Researcher: The target is a Synergistota ribosomal protein L7Ae/L30e/S12e/Gadd45 domain-containing protein: MMVAAAESLLSMVGLAKRAGVLQIGQDKIKSQLAQGESLLILFAEGAESSFYRSLVKGRYAEKCTIRVLGGISGTDLSAAVGSGNVKVVALPLRSGFAASVSKLLAEGGIEFE

The starting minibinder is: MSDLEILLEAYEGFLKYLREEFRDSEGRERRRRKEREFEKDFKKYFPDRWEEFQRELRRRRRRRRR

Here is the predicted structure of the unmutated complex.
Amino acid sequence: MMVAAAESLLSMVGLAKRAGVLQIGQDKIKSQLAQGESLLILFAEGAESSFYRSLVKGRYAEKCTIRVLGGISGTDLSAAVGSGNVKVVALPLRSGFAASVSKLLAEGGIEFE
Amino acid sequence: MSDLEILLEAYEGFLKYLREEFRDSEGRERRRRKEREFEKDFKKYFPDRWEEFQRELRRRRRRRRR
């Protein structure tokens, strides 16, 4: 049974996309980081890649929050976004959605450091 | 904290974000449009919380307009 926080998280991701603040995919996120944005970056579980490793080991680790979504697959994330093959999304820390998503992650126990 | 409070925080934070992103002379109409779209989309994504969300928004709006 999926944890209720995971369902709320996925719905919040969908709402953030509709609101126009969700950054979808590695290329878009890299562009936002290059522009100096601070982001909450969310990887689907099992999608930890060289991009993930570069973020957590690099200079962005201090400016961004990077989380892996325990129990949420790339298939789940893709469905929430309405696009195929989505493995990572991000929210600007100043968007209001990032704080709420962080609370859902903490309360639901679905985040990894 | 309840899911409703988390959702209200997202809404209030989004409104603040909109005020910062659309500060120009024509930004008020763009902000109101996005605010209405958010409320419409909220019902789609959180139908079980929609009535409570609307009730709380009306209560908070009354207190701010005093």

All structures and binding outcomes here are predictions, not measurements.

Evaluate p.Glu21Lys with p.Tyr45Leu: better binder, worse, or equivalent? In binder helix 1, Glu21 salt-bridges target Arg94. In helix 2, Tyr45 contacts target Ser11, Gly14, Leu15 and Arg18.

Modeller: Worse, by prediction. Lys21 has no steady partner, Leu45 reaches only Leu15, and binder Lys44 sits near target Arg18. Lost packing and charge repulsion probably contribute.

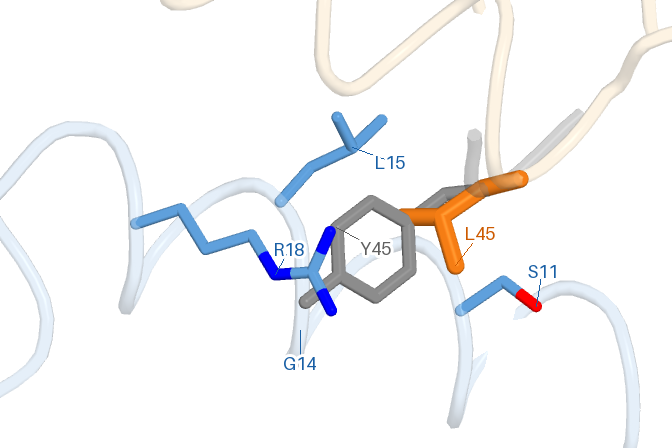
The p.Tyr45Leu swap, old side chain gray and new orange, with target Ser11, Leu15 and Arg18 in blue. Here and below, any dashes link polar atoms that lie close in one sampled model; the discussion ignores those that don't recur across predictions.

Researcher: Is p.Glu21Trp with p.Phe42Leu an upgrade over the starting design? Glu21 pairs with target Arg94; Phe42, in helix 2, grazes target Leu15.

Modeller: No, it's a large predicted downgrade. The binder cannot be placed reliably. Losing the salt bridge may contribute.

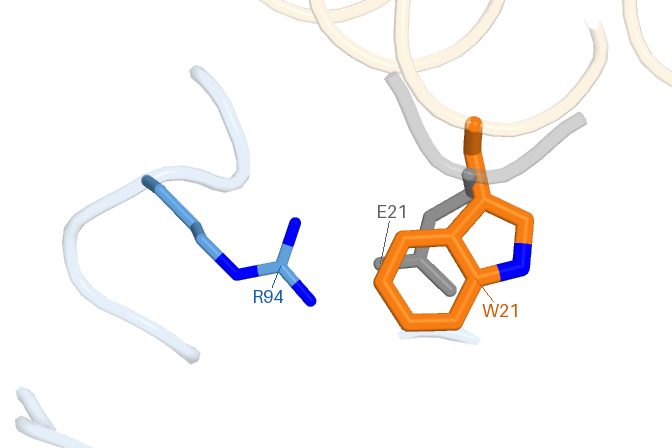
The p.Glu21Trp swap overlaid on the earlier pose, with target Arg94.

Researcher: Would you expect p.Phe14Arg with p.Tyr17Leu to help engagement? On helix 1, Phe14 covers target Ala19, Val21 and Phe97; Tyr17 meets target Val21, Arg94 and Ser95.

Modeller: No, they should greatly hinder it. No convincing complex emerges, plausibly because two rings disappear and a charge enters a nonpolar patch.

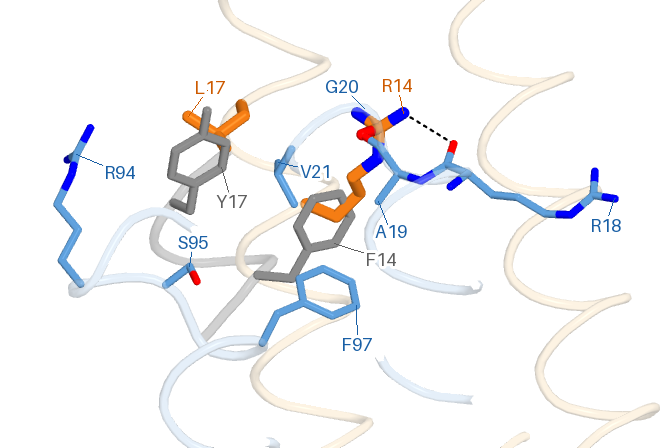
The p.Phe14Arg and p.Tyr17Leu swaps with target Ala19, Val21, Arg94 and Phe97.

Researcher: Keep or toss p.Ala10Gly with p.Tyr45Phe? Ala10 touches target Met12 and has a backbone hydrogen bond with target Ser100; Tyr45 has one with target Ser11.

Modeller: Toss; predicted binding worsens sharply. Placement becomes uncertain. Glycine may loosen helix 1, while phenylalanine lacks tyrosine's hydrogen-bonding hydroxyl.

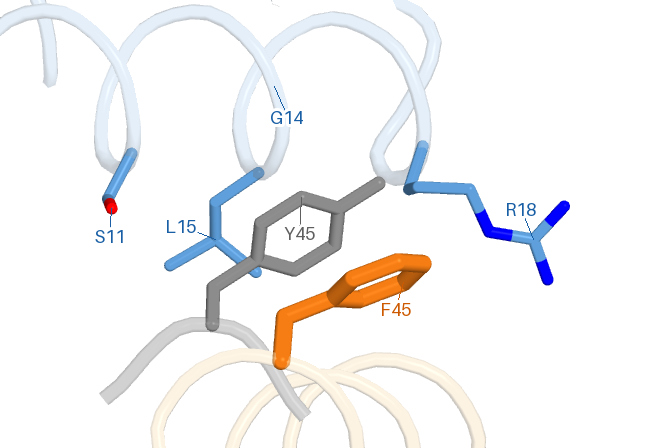
The p.Tyr45Phe swap overlaid on the earlier pose, with target Ser11, Leu15 and Arg18.

Researcher: Evaluate p.Ile6Leu with p.Phe42Val: better, worse, or equivalent? Ile6, in helix 1, rests against target Ser100, Lys103 and Leu104; Phe42 skims target Leu15.

Modeller: A far better predicted binder, making this the current lead. Leu6 keeps those partners and Val42 settles against Leu15. Binder Met1 and Asp3 gain hydrogen bonds to target Glu107 and Ser8, respectively, though some packing on target Met12 goes. The helices may seat better, but neither swap earns sole credit.

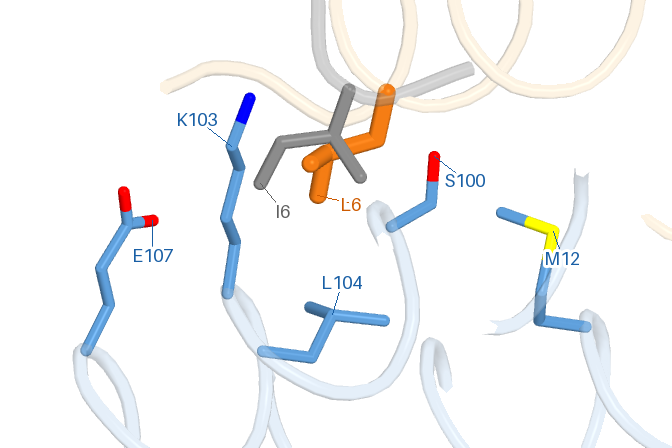
The p.Ile6Leu swap with target Ser100, Lys103 and Leu104.

Researcher: Is p.Leu7Met with p.Gly13Thr an upgrade over the current lead? In helix 1, Leu7 brushes target Met12 and Leu15; Gly13 brushes target Ser95 and Gly96.

Modeller: No, it's a steep predicted downgrade, without a dependable binding arrangement. Threonine may crowd a gap that glycine fits.

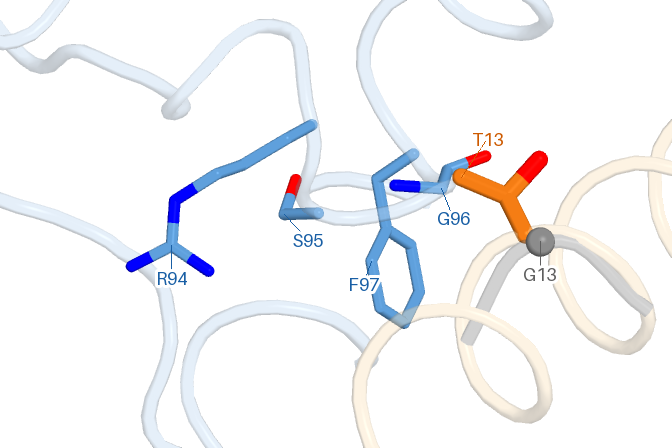
The p.Gly13Thr swap overlaid on the earlier pose, with target Ser95 and Gly96.

Researcher: Would you expect p.Tyr17Ala with p.Tyr45Asp to help? Tyr17 lies against target Val21, Arg94 and Ser95; Tyr45 spans target Ser11 to Arg18.

Modeller: No, engagement should suffer badly. The candidate finds no reliable position, probably because both helices lose a broad aromatic contact.

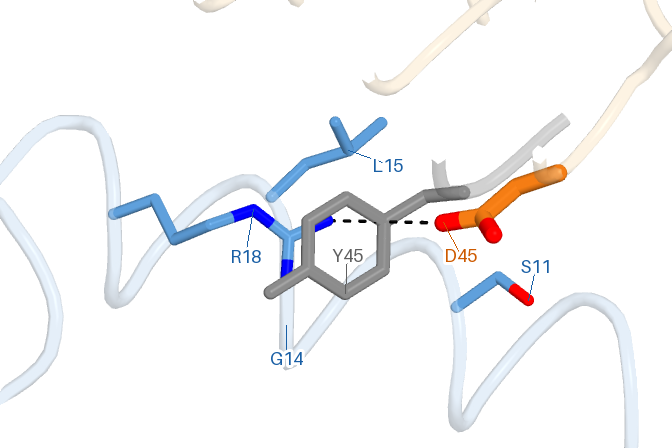
The p.Tyr45Asp swap with target Ser11, Gly14, Leu15 and Arg18.

Researcher: Keep or toss p.Asp41Gln with p.Tyr45Gln? Asp41, in helix 2, salt-bridges target Arg18, which Tyr45 also touches.

Modeller: Toss; modelled binding is far worse. Gln41 meets target Leu15 and Arg18 without the charge pairing, and Gln45 hardly reaches target Ser11. Neutral, flexible glutamines seem poor substitutes for an acid and a ring.

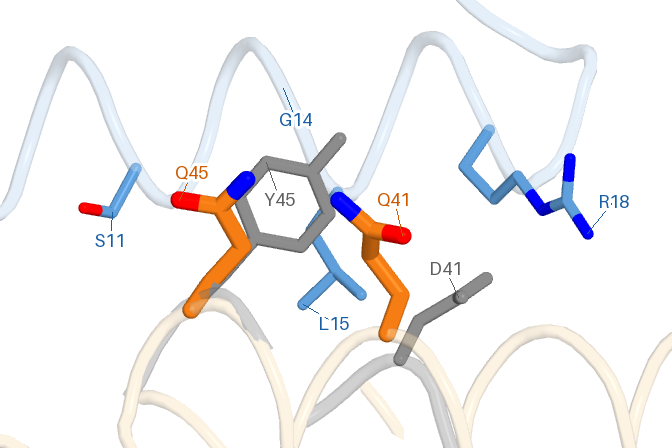
The p.Asp41Gln and p.Tyr45Gln swaps with target Ser11, Leu15 and Arg18.

Researcher: Evaluate p.Asp3Ile with p.Tyr17Ala: better, worse, or equivalent? Asp3, early in helix 1, hydrogen-bonds to target Ser8; Tyr17 covers target Val21, Arg94 and Ser95.

Modeller: Worse, by prediction. Ile3 only grazes Ser8, Ala17 has no lasting contact, and binder Phe14 loses target Val21 and Phe97. Tyr17 may help position that neighbouring ring.

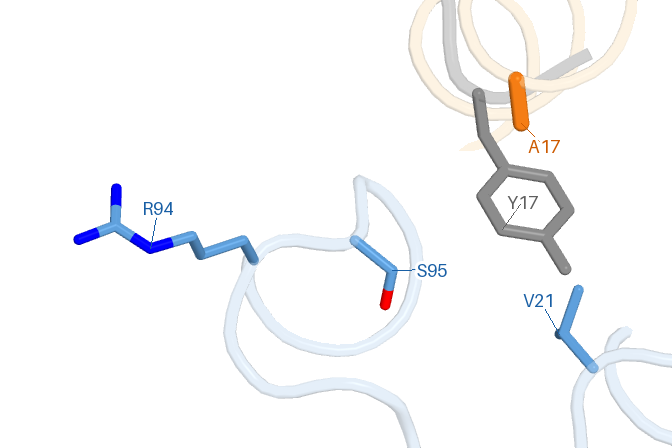
The p.Tyr17Ala swap with target Val21, Arg94 and Ser95.

Researcher: Is p.Ala10Ile with p.Asp41Gln an upgrade? Ala10 now sits against target Phe97; Asp41 pairs with target Arg18.

Modeller: No, it's a major predicted downgrade, leaving the complex uncertain. Isoleucine may be too bulky, and glutamine again removes the charge.

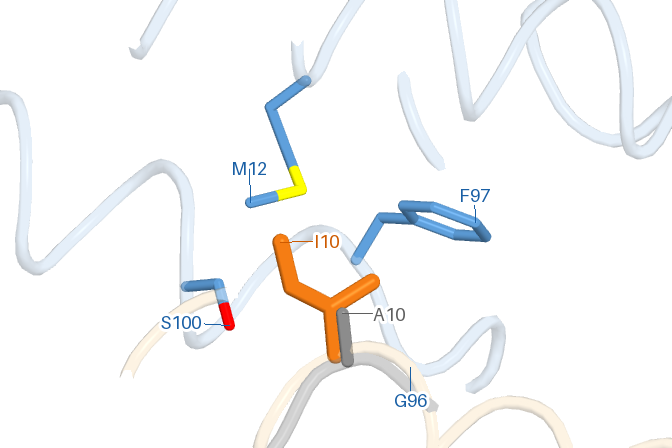
The p.Ala10Ile swap overlaid on the earlier pose, with target Met12, Phe97 and Ser100.

Researcher: Would you expect p.Leu6Arg with p.Glu9Gln to help? Leu6 contacts target Ser100, Lys103 and Leu104; Glu9 hydrogen-bonds to that serine and salt-bridges that lysine.

Modeller: No, they should strongly hinder engagement. The binder shifts, and both new residues meet target Ser11 instead. Arginine probably suits leucine's site poorly, especially beside a lysine.

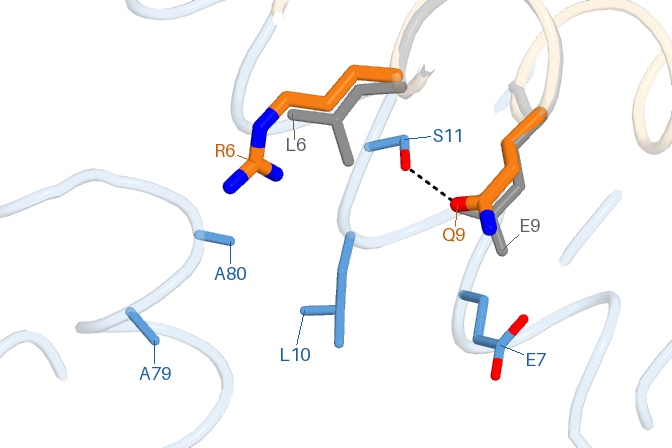
The p.Leu6Arg and p.Glu9Gln swaps, old binder overlaid on the new pose, with target Glu7, Leu10 and Ser11.

Researcher: Keep or toss p.Glu21Asp with p.Val42Arg? Glu21 pairs with target Arg94; Val42 touches target Leu15.

Modeller: Toss; predicted binding falls steeply, with no trustworthy placement. Aspartate may be too short, and arginine too large and charged for its nonpolar neighbour.

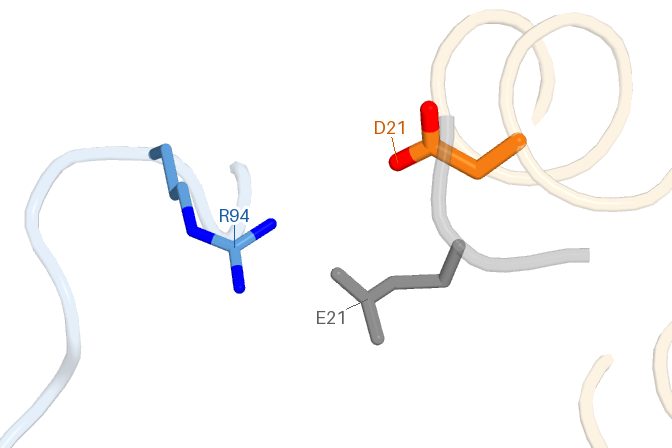
The p.Glu21Asp swap overlaid on the earlier pose, with target Arg94.

Researcher: Evaluate p.Met1Ser with p.Glu9Ile: better, worse, or equivalent? Terminal Met1 touches target Lys103 and has a backbone hydrogen bond with target Glu107; Glu9 engages target Ser100 and Lys103.

Modeller: A better predicted binder, and now the current lead. Ser1 adds a hydrogen bond to Glu107, Ile9 lies against target Ala99, Ser100 and Lys103, and binder Ala10 regains its bond to Ser100. Together, these apparently outweigh the lost salt bridge.

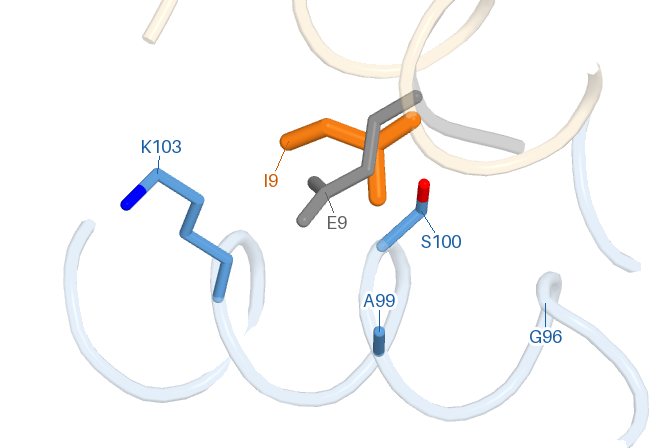
The p.Glu9Ile swap with target Ala99, Ser100 and Lys103.

Researcher: Is p.Asp3Thr with p.Val42Trp an upgrade? Asp3 hydrogen-bonds to target Ser8; Val42 rests on target Leu15.

Modeller: No, it's a large predicted downgrade. Thr3 loses steady contact. Trp42 still meets Leu15, but binder Tyr45 loses its hydrogen bond to target Ser11, suggesting that the bulk disturbs helix 2's fit.

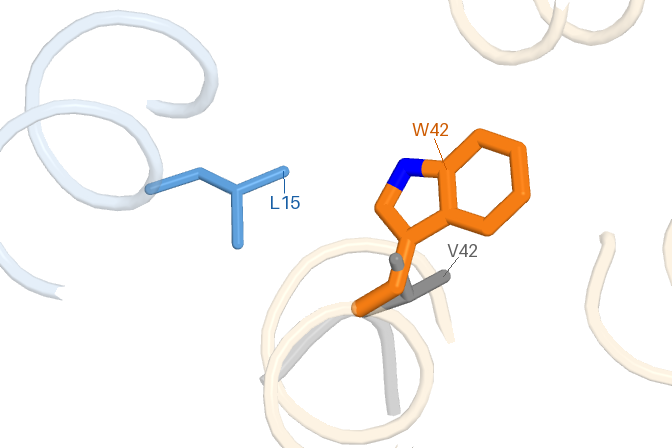
The p.Val42Trp swap with target Leu15.

Researcher: Would you expect p.Phe14Tyr with p.Lys34His to help? Phe14 covers target Ala19, Val21 and Phe97; Lys34, in helix 2, grazes that alanine.

Modeller: No, predicted engagement is about unchanged, so the current lead stays. Tyr14 hydrogen-bonds to Ala19's backbone but loses Val21; His34 has no steady partner. Binder Glu37 pairs with target Arg18, while binder Ala10 loses its hydrogen bond. Gains and losses may cancel.

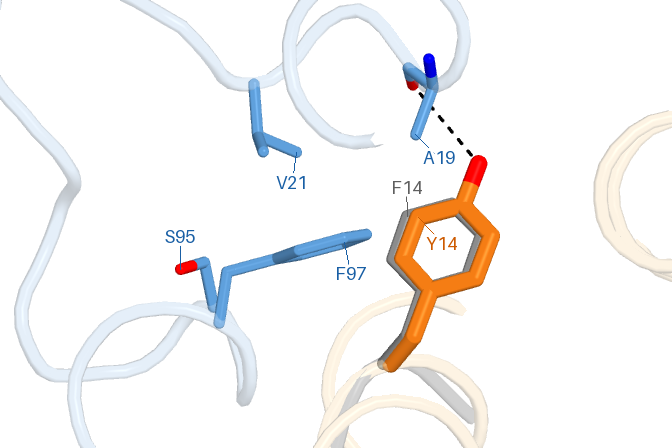
The p.Phe14Tyr swap with target Ala19, Val21 and Phe97.

Researcher: Keep or toss p.Phe14Tyr with p.Lys44Glu? Phe14 covers that same patch; Lys44, in helix 2, lacks a regular partner.

Modeller: Either; predicted binding is about the same, and neither swap carries forward. Tyr14 repeats its trade, and Glu44 salt-bridges target Arg18. The contacts don't explain why that brings no gain.

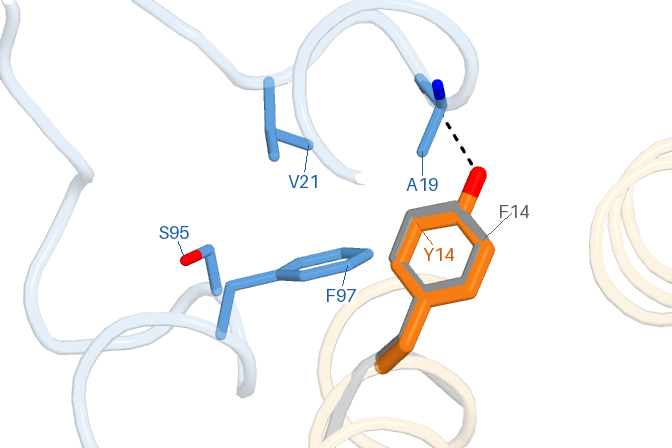
The p.Phe14Tyr swap with target Ala19, Val21, Ser95 and Phe97.

Researcher: Which design is best overall?

Modeller: The one carrying p.Met1Ser, p.Ile6Leu, p.Glu9Ile and p.Phe42Val, with a confidently modelled interface and far better predicted binding than the start: SSDLELLLIAYEGFLKYLREEFRDSEGRERRRRKEREFEKDVKKYFPDRWEEFQRELRRRRRRRRR

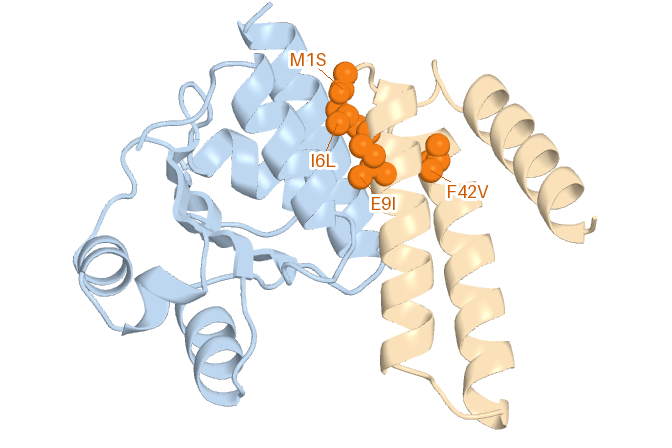
The final complex, target pale blue and binder pale orange, with changed side chains as orange spheres.

Researcher: What does this target want from a binder?

Modeller: Swaps come in pairs, so individual preferences are inferences. On binder helix 1, the predictions favor nonpolar Leu6 and Ile9 around target Ser100 and Lys103, small residues at 10 and 13, and aromatics at 14 and 17 over the target's Ala19, Val21 and Phe97 patch. Polar Ser1 and Asp3 supply hydrogen bonds to target Glu107 and Ser8.

On helix 2, they favor acidic Asp41 facing target Arg18, compact Val42 against target Leu15, and Tyr45 spanning target Ser11 to Arg18. Binder Phe38 and nearby Phe46 add packing but are never varied.

They disfavor arginine at binder positions 6, 14 or 42, bulk at 42, glycine at 10, and replacing Tyr17 or Tyr45. Every candidate replacing binder Glu21 also fares worse, although its salt bridge is not among the final design's contacts.